# Side-chain swaps in a nanobody against a Tim44-like protein

The target was a Tim44-like domain-containing protein from Burkholderiaceae.

Target sequence: MKNDKRTDSFLTFARTSFLLMQRLWDAGDMEQIRKLVSARLQSRLERDLAARGDRINHTEVKRLDLELIPNSADEIGATVSVRFRGEMREDTDAAIERFEDIWHFLRIDNNEDGWQIDDIEIVI

Starting nanobody, numbered sequentially along the chain: QVQLQESGGGLVQAGGSLRLSCAASGSLDGIYTMGWYRQAPGKEREFVAGIGSGGYAVYADSVKGRFTISRDNAKNTVYLQMNSLKPEDTAVYYCAVTFSSFGDRKPPVASNVDYWGQGTQVTVSS

Backbone model:
Amino acid sequence: MKNDKRTDSFLTFARTSFLLMQRLWDAGDMEQIRKLVSARLQSRLERDLAARGDRINHTEVKRLDLELIPNSADEIGATVSVRFRGEMREDTDAAIERFEDIWHFLRIDNNEDGWQIDDIEIVI
Amino acid sequence: QVQLQESGGGLVQAGGSLRLSCAASGSLDGIYTMGWYRQAPGKEREFVAGIGSGGYAVYADSVKGRFTISRDNAKNTVYLQMNSLKPEDTAVYYCAVTFSSFGDRKPPVASNVDYWGQGTQVTVSS
Repeated sequence: MKNDKRTDSFLTFARTSFLLMQRLWDAGDMEQIRKLVSARLQSRLERDLAARGDRINHTEVKRLDLELIPNSADEIGATVSVRFRGEMREDTDAAIERFEDIWHFLRIDNNEDGWQIDDIEIVI
Repeated sequence: QVQLQESGGGLVQAGGSLRLSCAASGSLDGIYTMGWYRQAPGKEREFVAGIGSGGYAVYADSVKGRFTISRDNAKNTVYLQMNSLKPEDTAVYYCAVTFSSFGDRKPPVASNVDYWGQGTQVTVSS
């Protein structure tokens, strides 16, 4: 029972993080993205954003479902993985497409309540 | 930059099994799916199965339950175990890598593939 409240709180945080990352990515705001992601993921996103160029993207999330993925280390709180699935439009004129991502969150050692996005897997 | 080497194709009777392998050389840096497409004579290349960098698999409906994709990260190699083969599975099978980005997800269609292997023939006789 008590762990259910922590799980719900984490999934609320994860949902907020997902939507914020979409907005920051659309705007090309790498400065703010750097505050949310690990150095490893930051390097990958910087390369991807540079390849996009100066275009402003407009992502519209139509449906978003979250599921916590069991992880051998998640009981200690070092890592947490979340499946995001739903439907989105990647740009103004794009079709609505199904998507599935798996995001890996890593606890920041010197911030007991802090998490960073360490890796993103795009399943579809 | 990425080179893909397939193996494991051949001739097999209906109901039989084959295992395809694809070894990648070069840098697989980024968010990607590695997998298999196939092309039957007179048809377009179609998605068969893919596996993401973290090991999660996706299958075309026509092969679900019969084919299994897996990955050996130490060898940068993916495998396609094909069971219960049918004559309709006869095709050239191509290993493929597609890079996606966080804001540019790529559906599994041939036009989105960044790197192709040379292909390996699978022939299923009745």

All structures and binding effects described here were computed, and however reasonable they appear, none was measured.

## 1. Binder positions 31, 54 and 102

Phenylalanine in place of Ile31, asparagine in place of Gly54 and histidine in place of Phe102 gave a poorer predicted binder than the starting design, which remained the running best. The binder's Phe102, in CDR3, had occupied a largely hydrophobic patch including the target's Met21, Trp25, Leu45 and Trp103. Polar histidine may have suited it less, but the mutant could not be placed reliably, leaving the cause open.

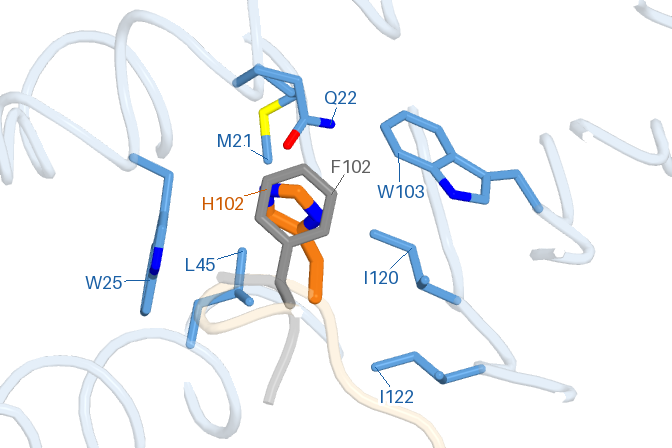
Histidine (orange) in place of Phe102 (gray), with target residues including Met21, Trp25, Leu45 and Trp103 in blue. Throughout, dashed lines are the polar contacts of just the one model drawn; the text counts only contacts that most of the models share.

## 2. Binder positions 54 and 100

With arginine in place of Gly54 and glutamine in place of Ser100, computed binding went up, and this mutant became the running best. In CDR2, Arg54 kept glycine's backbone hydrogen bond to the target's Glu121, while adding contact with His104 and a salt bridge to Asp119. These gains plausibly outweighed repulsion from the target's nearby Arg40. Gln100 lay against the target's Ile122 as serine had, and its share of the gain was unknown.

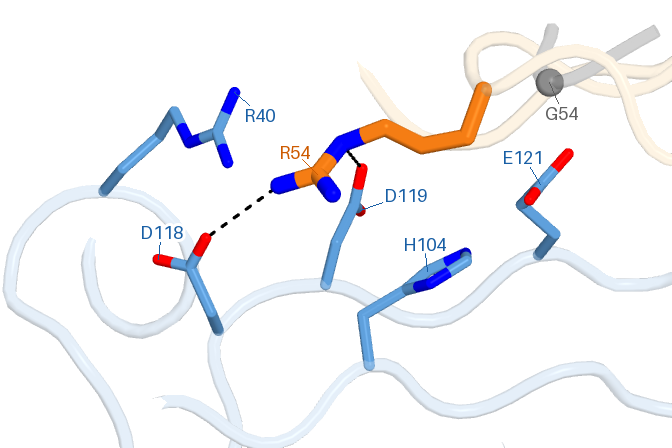
Arginine in place of Gly54, with the target's Arg40, His104, Asp119 and Glu121.

## 3. Binder positions 33 and 56

Computed binding went down with aspartate in place of Thr33 and threonine in place of Tyr56, so both swaps were dropped. Thr33 had hydrogen-bonded to the backbone of the target's Ile122, and Tyr56 had rested on its Ile69 and Ile102. An acid may be unwelcome near this acidic stretch of target strand, though the mutant's position was too uncertain to tell.

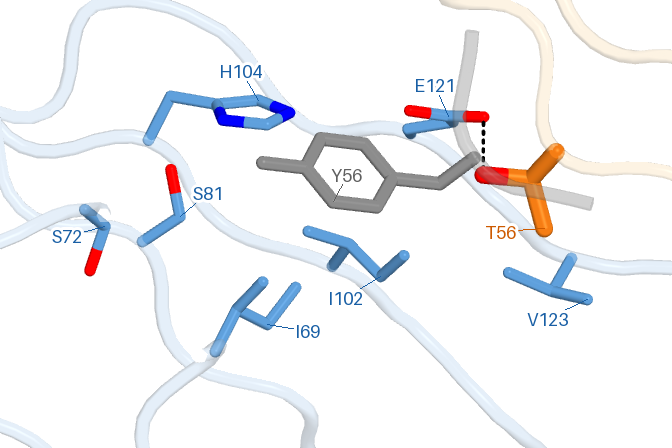
Threonine in place of Tyr56, with target residues including Ile69 and Ile102.

## 4. Binder positions 31 and 101

A mutant with phenylalanine in place of Ile31 and histidine in place of Ser101 was a better predicted binder and took over as the running best. In CDR1, isoleucine had lain against the target's Ile122 alone, whereas the larger ring also reached Leu41, Arg44, Leu45, Asp48 and Ile120, spanning helix and strand. His101 hydrogen-bonded to the target's Asp48, which serine had only grazed. Either could have helped, and the phenylalanine swap was evidently not enough to explain the first mutant's decline.

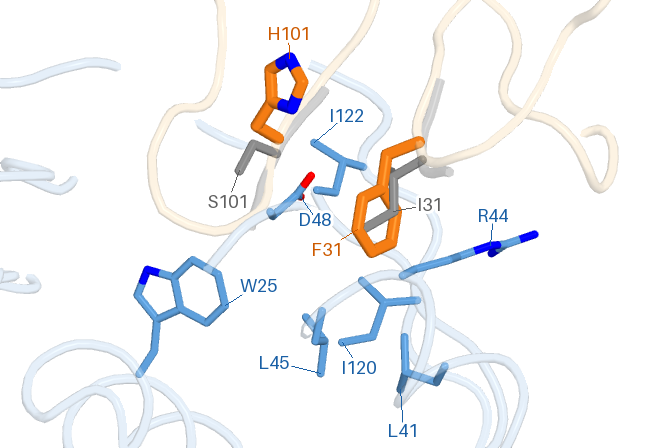
Phenylalanine in place of Ile31 and histidine in place of Ser101, with the target's Leu41, Leu45, Asp48 and Ile122.

## 5. Binder positions 52 and 53

Glutamate in place of Gly52 and leucine in place of Ser53 sent computed binding sharply down, and neither was kept. Both original residues had only brushed the target's Glu121. Leucine added nothing, while the new glutamate pressed against that acid, probably causing repulsion. The binder's Thr33 also lost its hydrogen bonds to the target backbone.

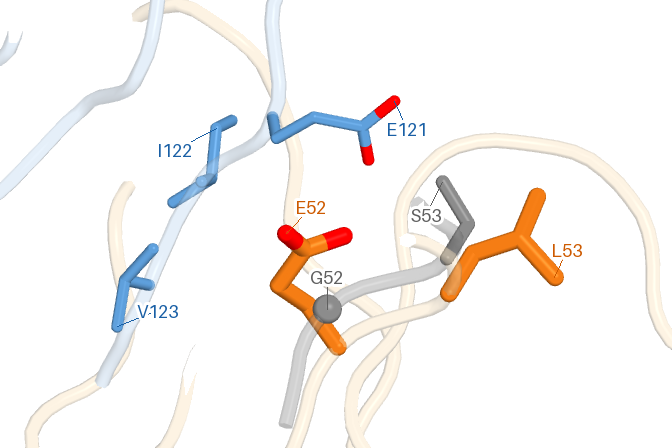
Glutamate in place of Gly52 and leucine in place of Ser53, beside the target's Glu121.

## 6. Binder positions 104 and 108

Phenylalanine in place of both Asp104 and Pro108 made a far poorer predicted binder, leaving the running best unchanged. Asp104 had skimmed the target's Glu90, and Pro108 had leaned on its Ile124. Losing a rigid proline might have reshaped CDR3, but no dependable model of the complex emerged to support this.

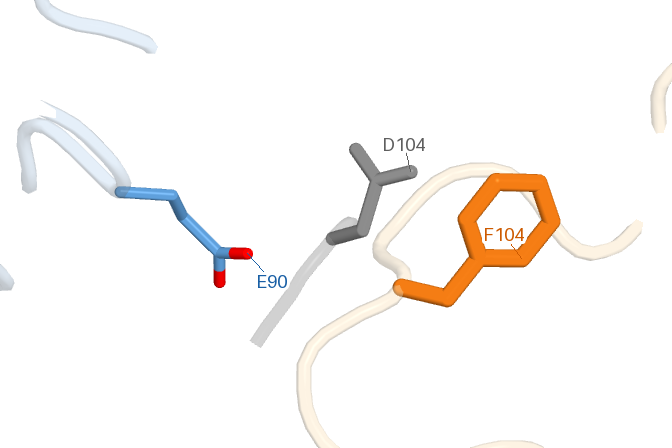
Phenylalanine in place of Asp104, with the target's Glu90.

## 7. Binder positions 30, 31 and 53

Asparagine in place of Gly30, leucine in place of Phe31 and threonine in place of Ser53 brought computed binding down and were set aside. Leucine made only faint contact where the ring had fitted between the target's helix and strand, suggesting that hydrophobicity without reach was insufficient. Asn30 found no stable partner, Thr53 remained marginal, and the binder's Asp29 lost its salt bridge to the target's Arg47.

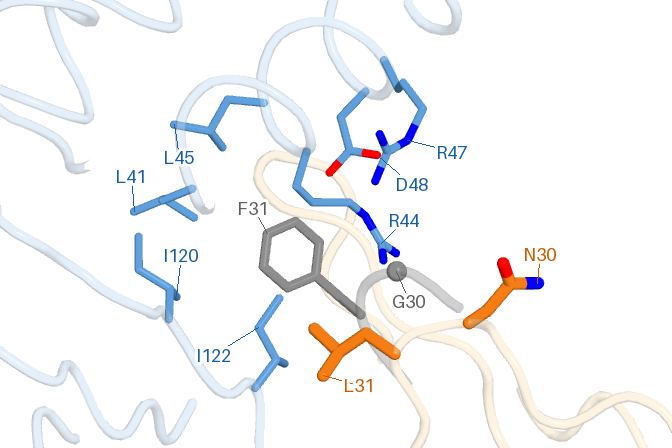
Leucine in place of Phe31 and asparagine in place of Gly30, with the target's Arg44, Leu45, Arg47 and Ile122.

## 8. Binder positions 33, 56 and 102

Isoleucine in place of Thr33, alanine in place of Tyr56 and tyrosine in place of Phe102 produced a better predicted binder, the new running best. Tyr102 kept a ring against the target's Trp25 and Leu45 and added a hydrogen bond to Gln22, as suits a greasy patch with a polar rim. Ala56 still touched the target's Ile102 and gained a backbone hydrogen bond to Glu121, perhaps because a small side chain allowed closer approach. Ile33 traded threonine's hydrogen bonds for nonpolar contact with the target's Val123. The swaps' contributions could not be separated.

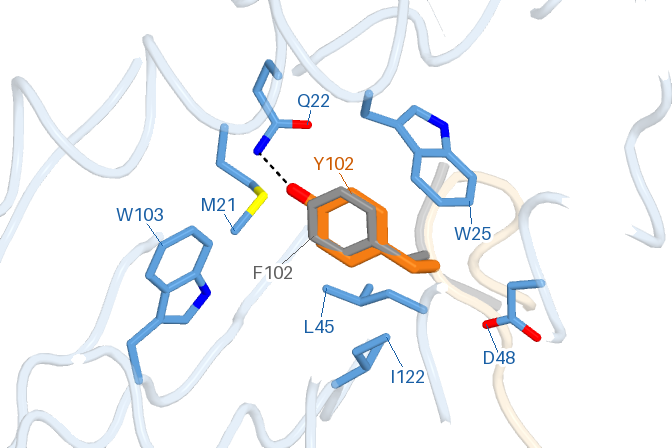
Tyrosine in place of Phe102, with the target's Met21, Gln22, Trp25 and Leu45.

## 9. Binder positions 55 and 102

When asparagine was put in place of Gly55 and phenylalanine in place of Tyr102, computed binding went down, and the running best stood. Asn55 preserved the backbone hydrogen bond to the target's Glu121, but Phe102 lost the hydrogen bond to Gln22 and the contact with Met21. This supported a role for the tyrosine hydroxyl, although replacing a flexible glycine may also have carried a cost.

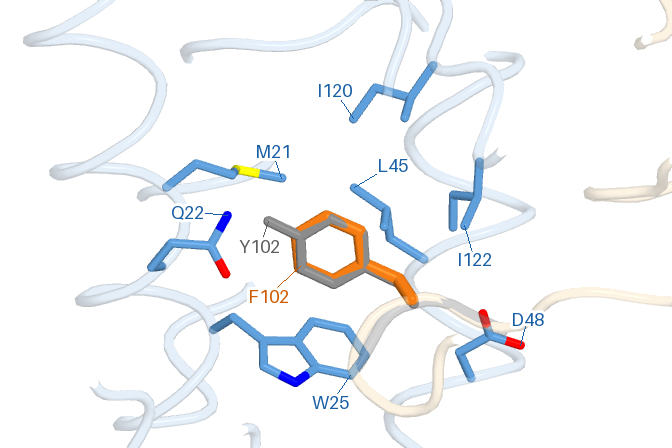
Phenylalanine in place of Tyr102, with the target's Met21, Gln22 and Trp25.

## 10. Binder positions 103 and 104

The mutant carrying histidine in place of Gly103 and tyrosine in place of Asp104 was a much poorer predicted binder and was discarded. Light contacts became firmer, with His103 against the target's Trp25 and Tyr104 forming a backbone hydrogen bond to Glu90. Yet the binder's Ala56 lost side-chain contact with the target's Ile102 and Glu121. The added bulk may have shifted the nanobody, but the contacts did not explain so large a fall.

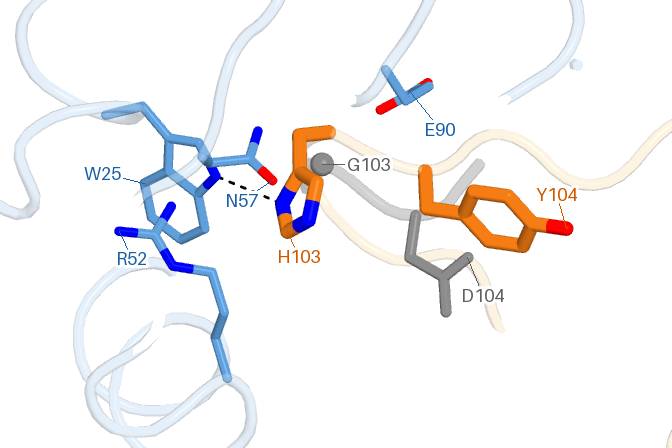
Histidine in place of Gly103 and tyrosine in place of Asp104, with the target's Trp25 and Glu90.

## 11. Binder positions 31 and 101

Computed binding went down steeply with tyrosine in place of Phe31 and aspartate in place of His101, and neither swap was retained. Tyr31 hydrogen-bonded to the target's Arg44 and Asp119 but abandoned Leu41, Leu45 and Ile122, as though its hydroxyl drew the ring out of the hydrophobic site. Asp101 replaced a hydrogen bond to the target's Asp48 with a probably repulsive meeting of acids.

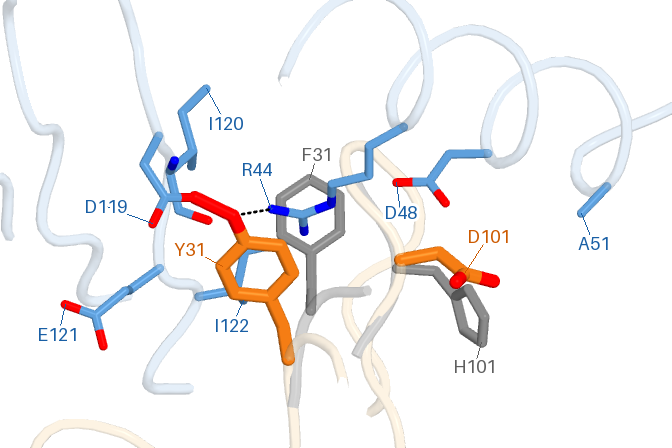
Tyrosine in place of Phe31 and aspartate in place of His101, with the target's Arg44, Asp48 and Asp119.

## 12. Binder positions 53 and 54

Arginine in place of Ser53, together with histidine in place of Arg54, yielded a far poorer predicted binder that was not carried forward. Arg53 formed a salt bridge to the target's Asp119 but came close to its positive Arg44. His54 hydrogen-bonded to Asp119, whereas Arg54 had by then formed salt bridges to both Asp118 and Asp119. The binder's Gly55 and Ala56 also lost their backbone hydrogen bonds to Glu121, so the charge's exact location appeared to matter.

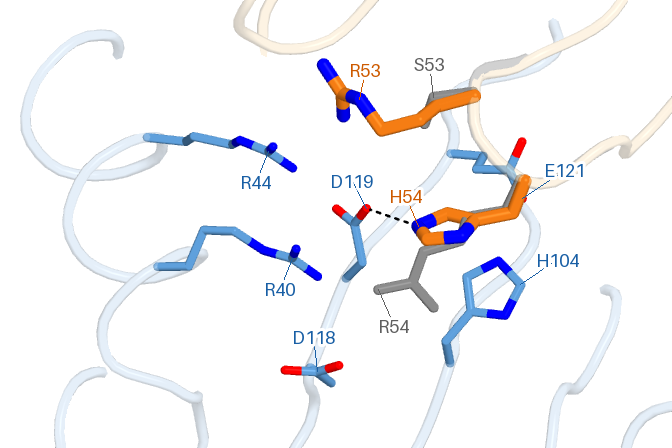
Arginine in place of Ser53 and histidine in place of Arg54, with the target's Arg44, Asp118, Asp119 and Glu121.

## 13. Binder positions 31 and 56

With asparagine in place of Phe31 and phenylalanine in place of Ala56, computed binding went down and the running best was retained. Asn31 hydrogen-bonded to the backbone of the target's Ile120 but no longer reached the helix. Phe56 added contact with the target's Ile69 and His104, yet the backbone hydrogen bonds from binder positions 53, 55 and 56 to Glu121 disappeared, possibly because the ring held CDR2 away.

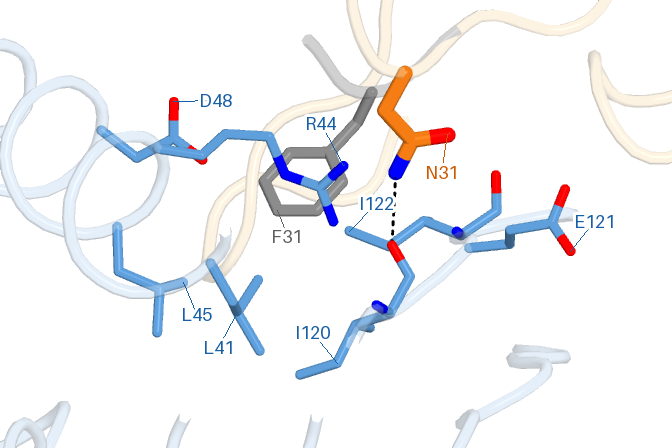
Asparagine in place of Phe31, with the target's Leu41, Leu45, Ile120 and Ile122.

## 14. Binder positions 31, 54 and 102

A much poorer predicted binder resulted from tyrosine in place of Phe31, tryptophan in place of Arg54 and methionine in place of Tyr102, and all were rejected. Tyr31 again left the target's Leu41 and Leu45. Uncharged Trp54 hydrogen-bonded to the target's Asp119 but could not sustain the salt bridges. Met102 stayed in the hydrophobic patch while losing the hydrogen bonds to the target's Gln22 and Asp48. Any of these losses may have contributed.

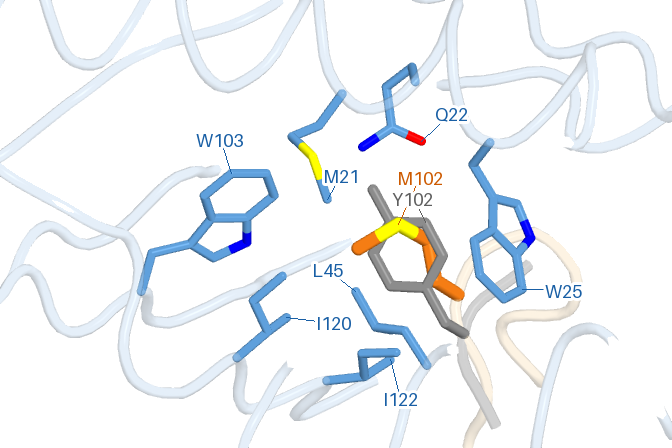
Methionine in place of Tyr102, with the target's Met21, Gln22, Trp25 and Trp103.

## 15. Binder positions 33, 58 and 105

Arginine in place of Ile33, asparagine in place of Val58 and histidine in place of Arg105 sent computed binding up, making this mutant the running best. Arg33 and Asn58 both kept contact with the target's Val123. His105 exchanged salt bridges with the target's Glu90 and Asp101 for hydrogen bonds, and left Met88 for Phe99 and Ile124. A compact polar ring may suit this mixed acidic and hydrophobic surface, though no swap was tested alone.

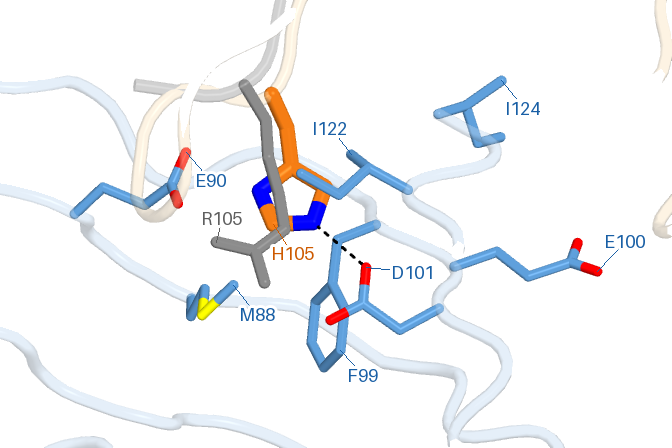
Histidine in place of Arg105, with the target's Glu90, Phe99, Asp101 and Ile124.

## What the predictions favored

Mutant 15, which accumulated the swaps of mutants 2, 4 and 8, was the best overall. It was a far better predicted binder than the starting design, with a confidently modelled interface.

Final sequence: QVQLQESGGGLVQAGGSLRLSCAASGSLDGFYRMGWYRQAPGKEREFVAGIGSRGAANYADSVKGRFTISRDNAKNTVYLQMNSLKPEDTAVYYCAVTFQHYGDHKPPVASNVDYWGQGTQVTVSS

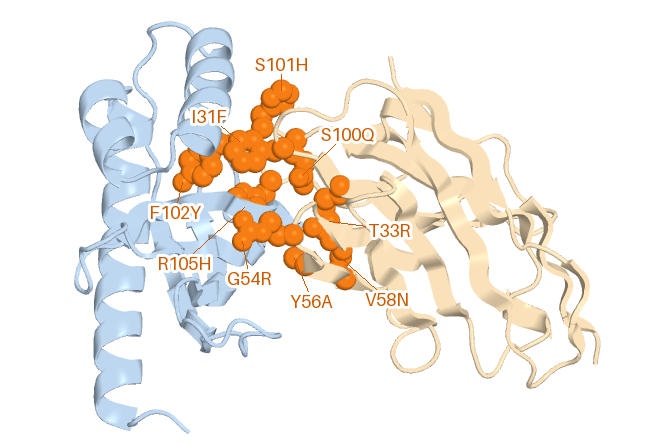
The final complex, with the target in pale blue, the binder in pale orange and side chains differing from the start as orange spheres.

Because swaps were always combined, preferences at single positions remained inferences. The predictions favored two aromatic anchors on the binder: phenylalanine at 31, between the target's Leu41, Leu45 and Ile122, and tyrosine at 102, against its Trp25 and hydrogen-bonded to Gln22. The target's acids were best met by arginine at binder position 54 for Asp118 and Asp119, histidine at 101 for Asp48, and histidine at 105 for Glu90 and Asp101, while the binder's Asp29 paired with the target's Arg47. Small residues at binder positions 53, 55 and 56 accompanied backbone hydrogen bonding to the target's Glu121.

The models argued against acids facing the target's Glu121 or Asp48, smaller or more polar residues at binder position 31, and added bulk at 103 and 104. New contacts seemed a poor bargain when they cost an aromatic anchor or CDR2's hold on the target strand.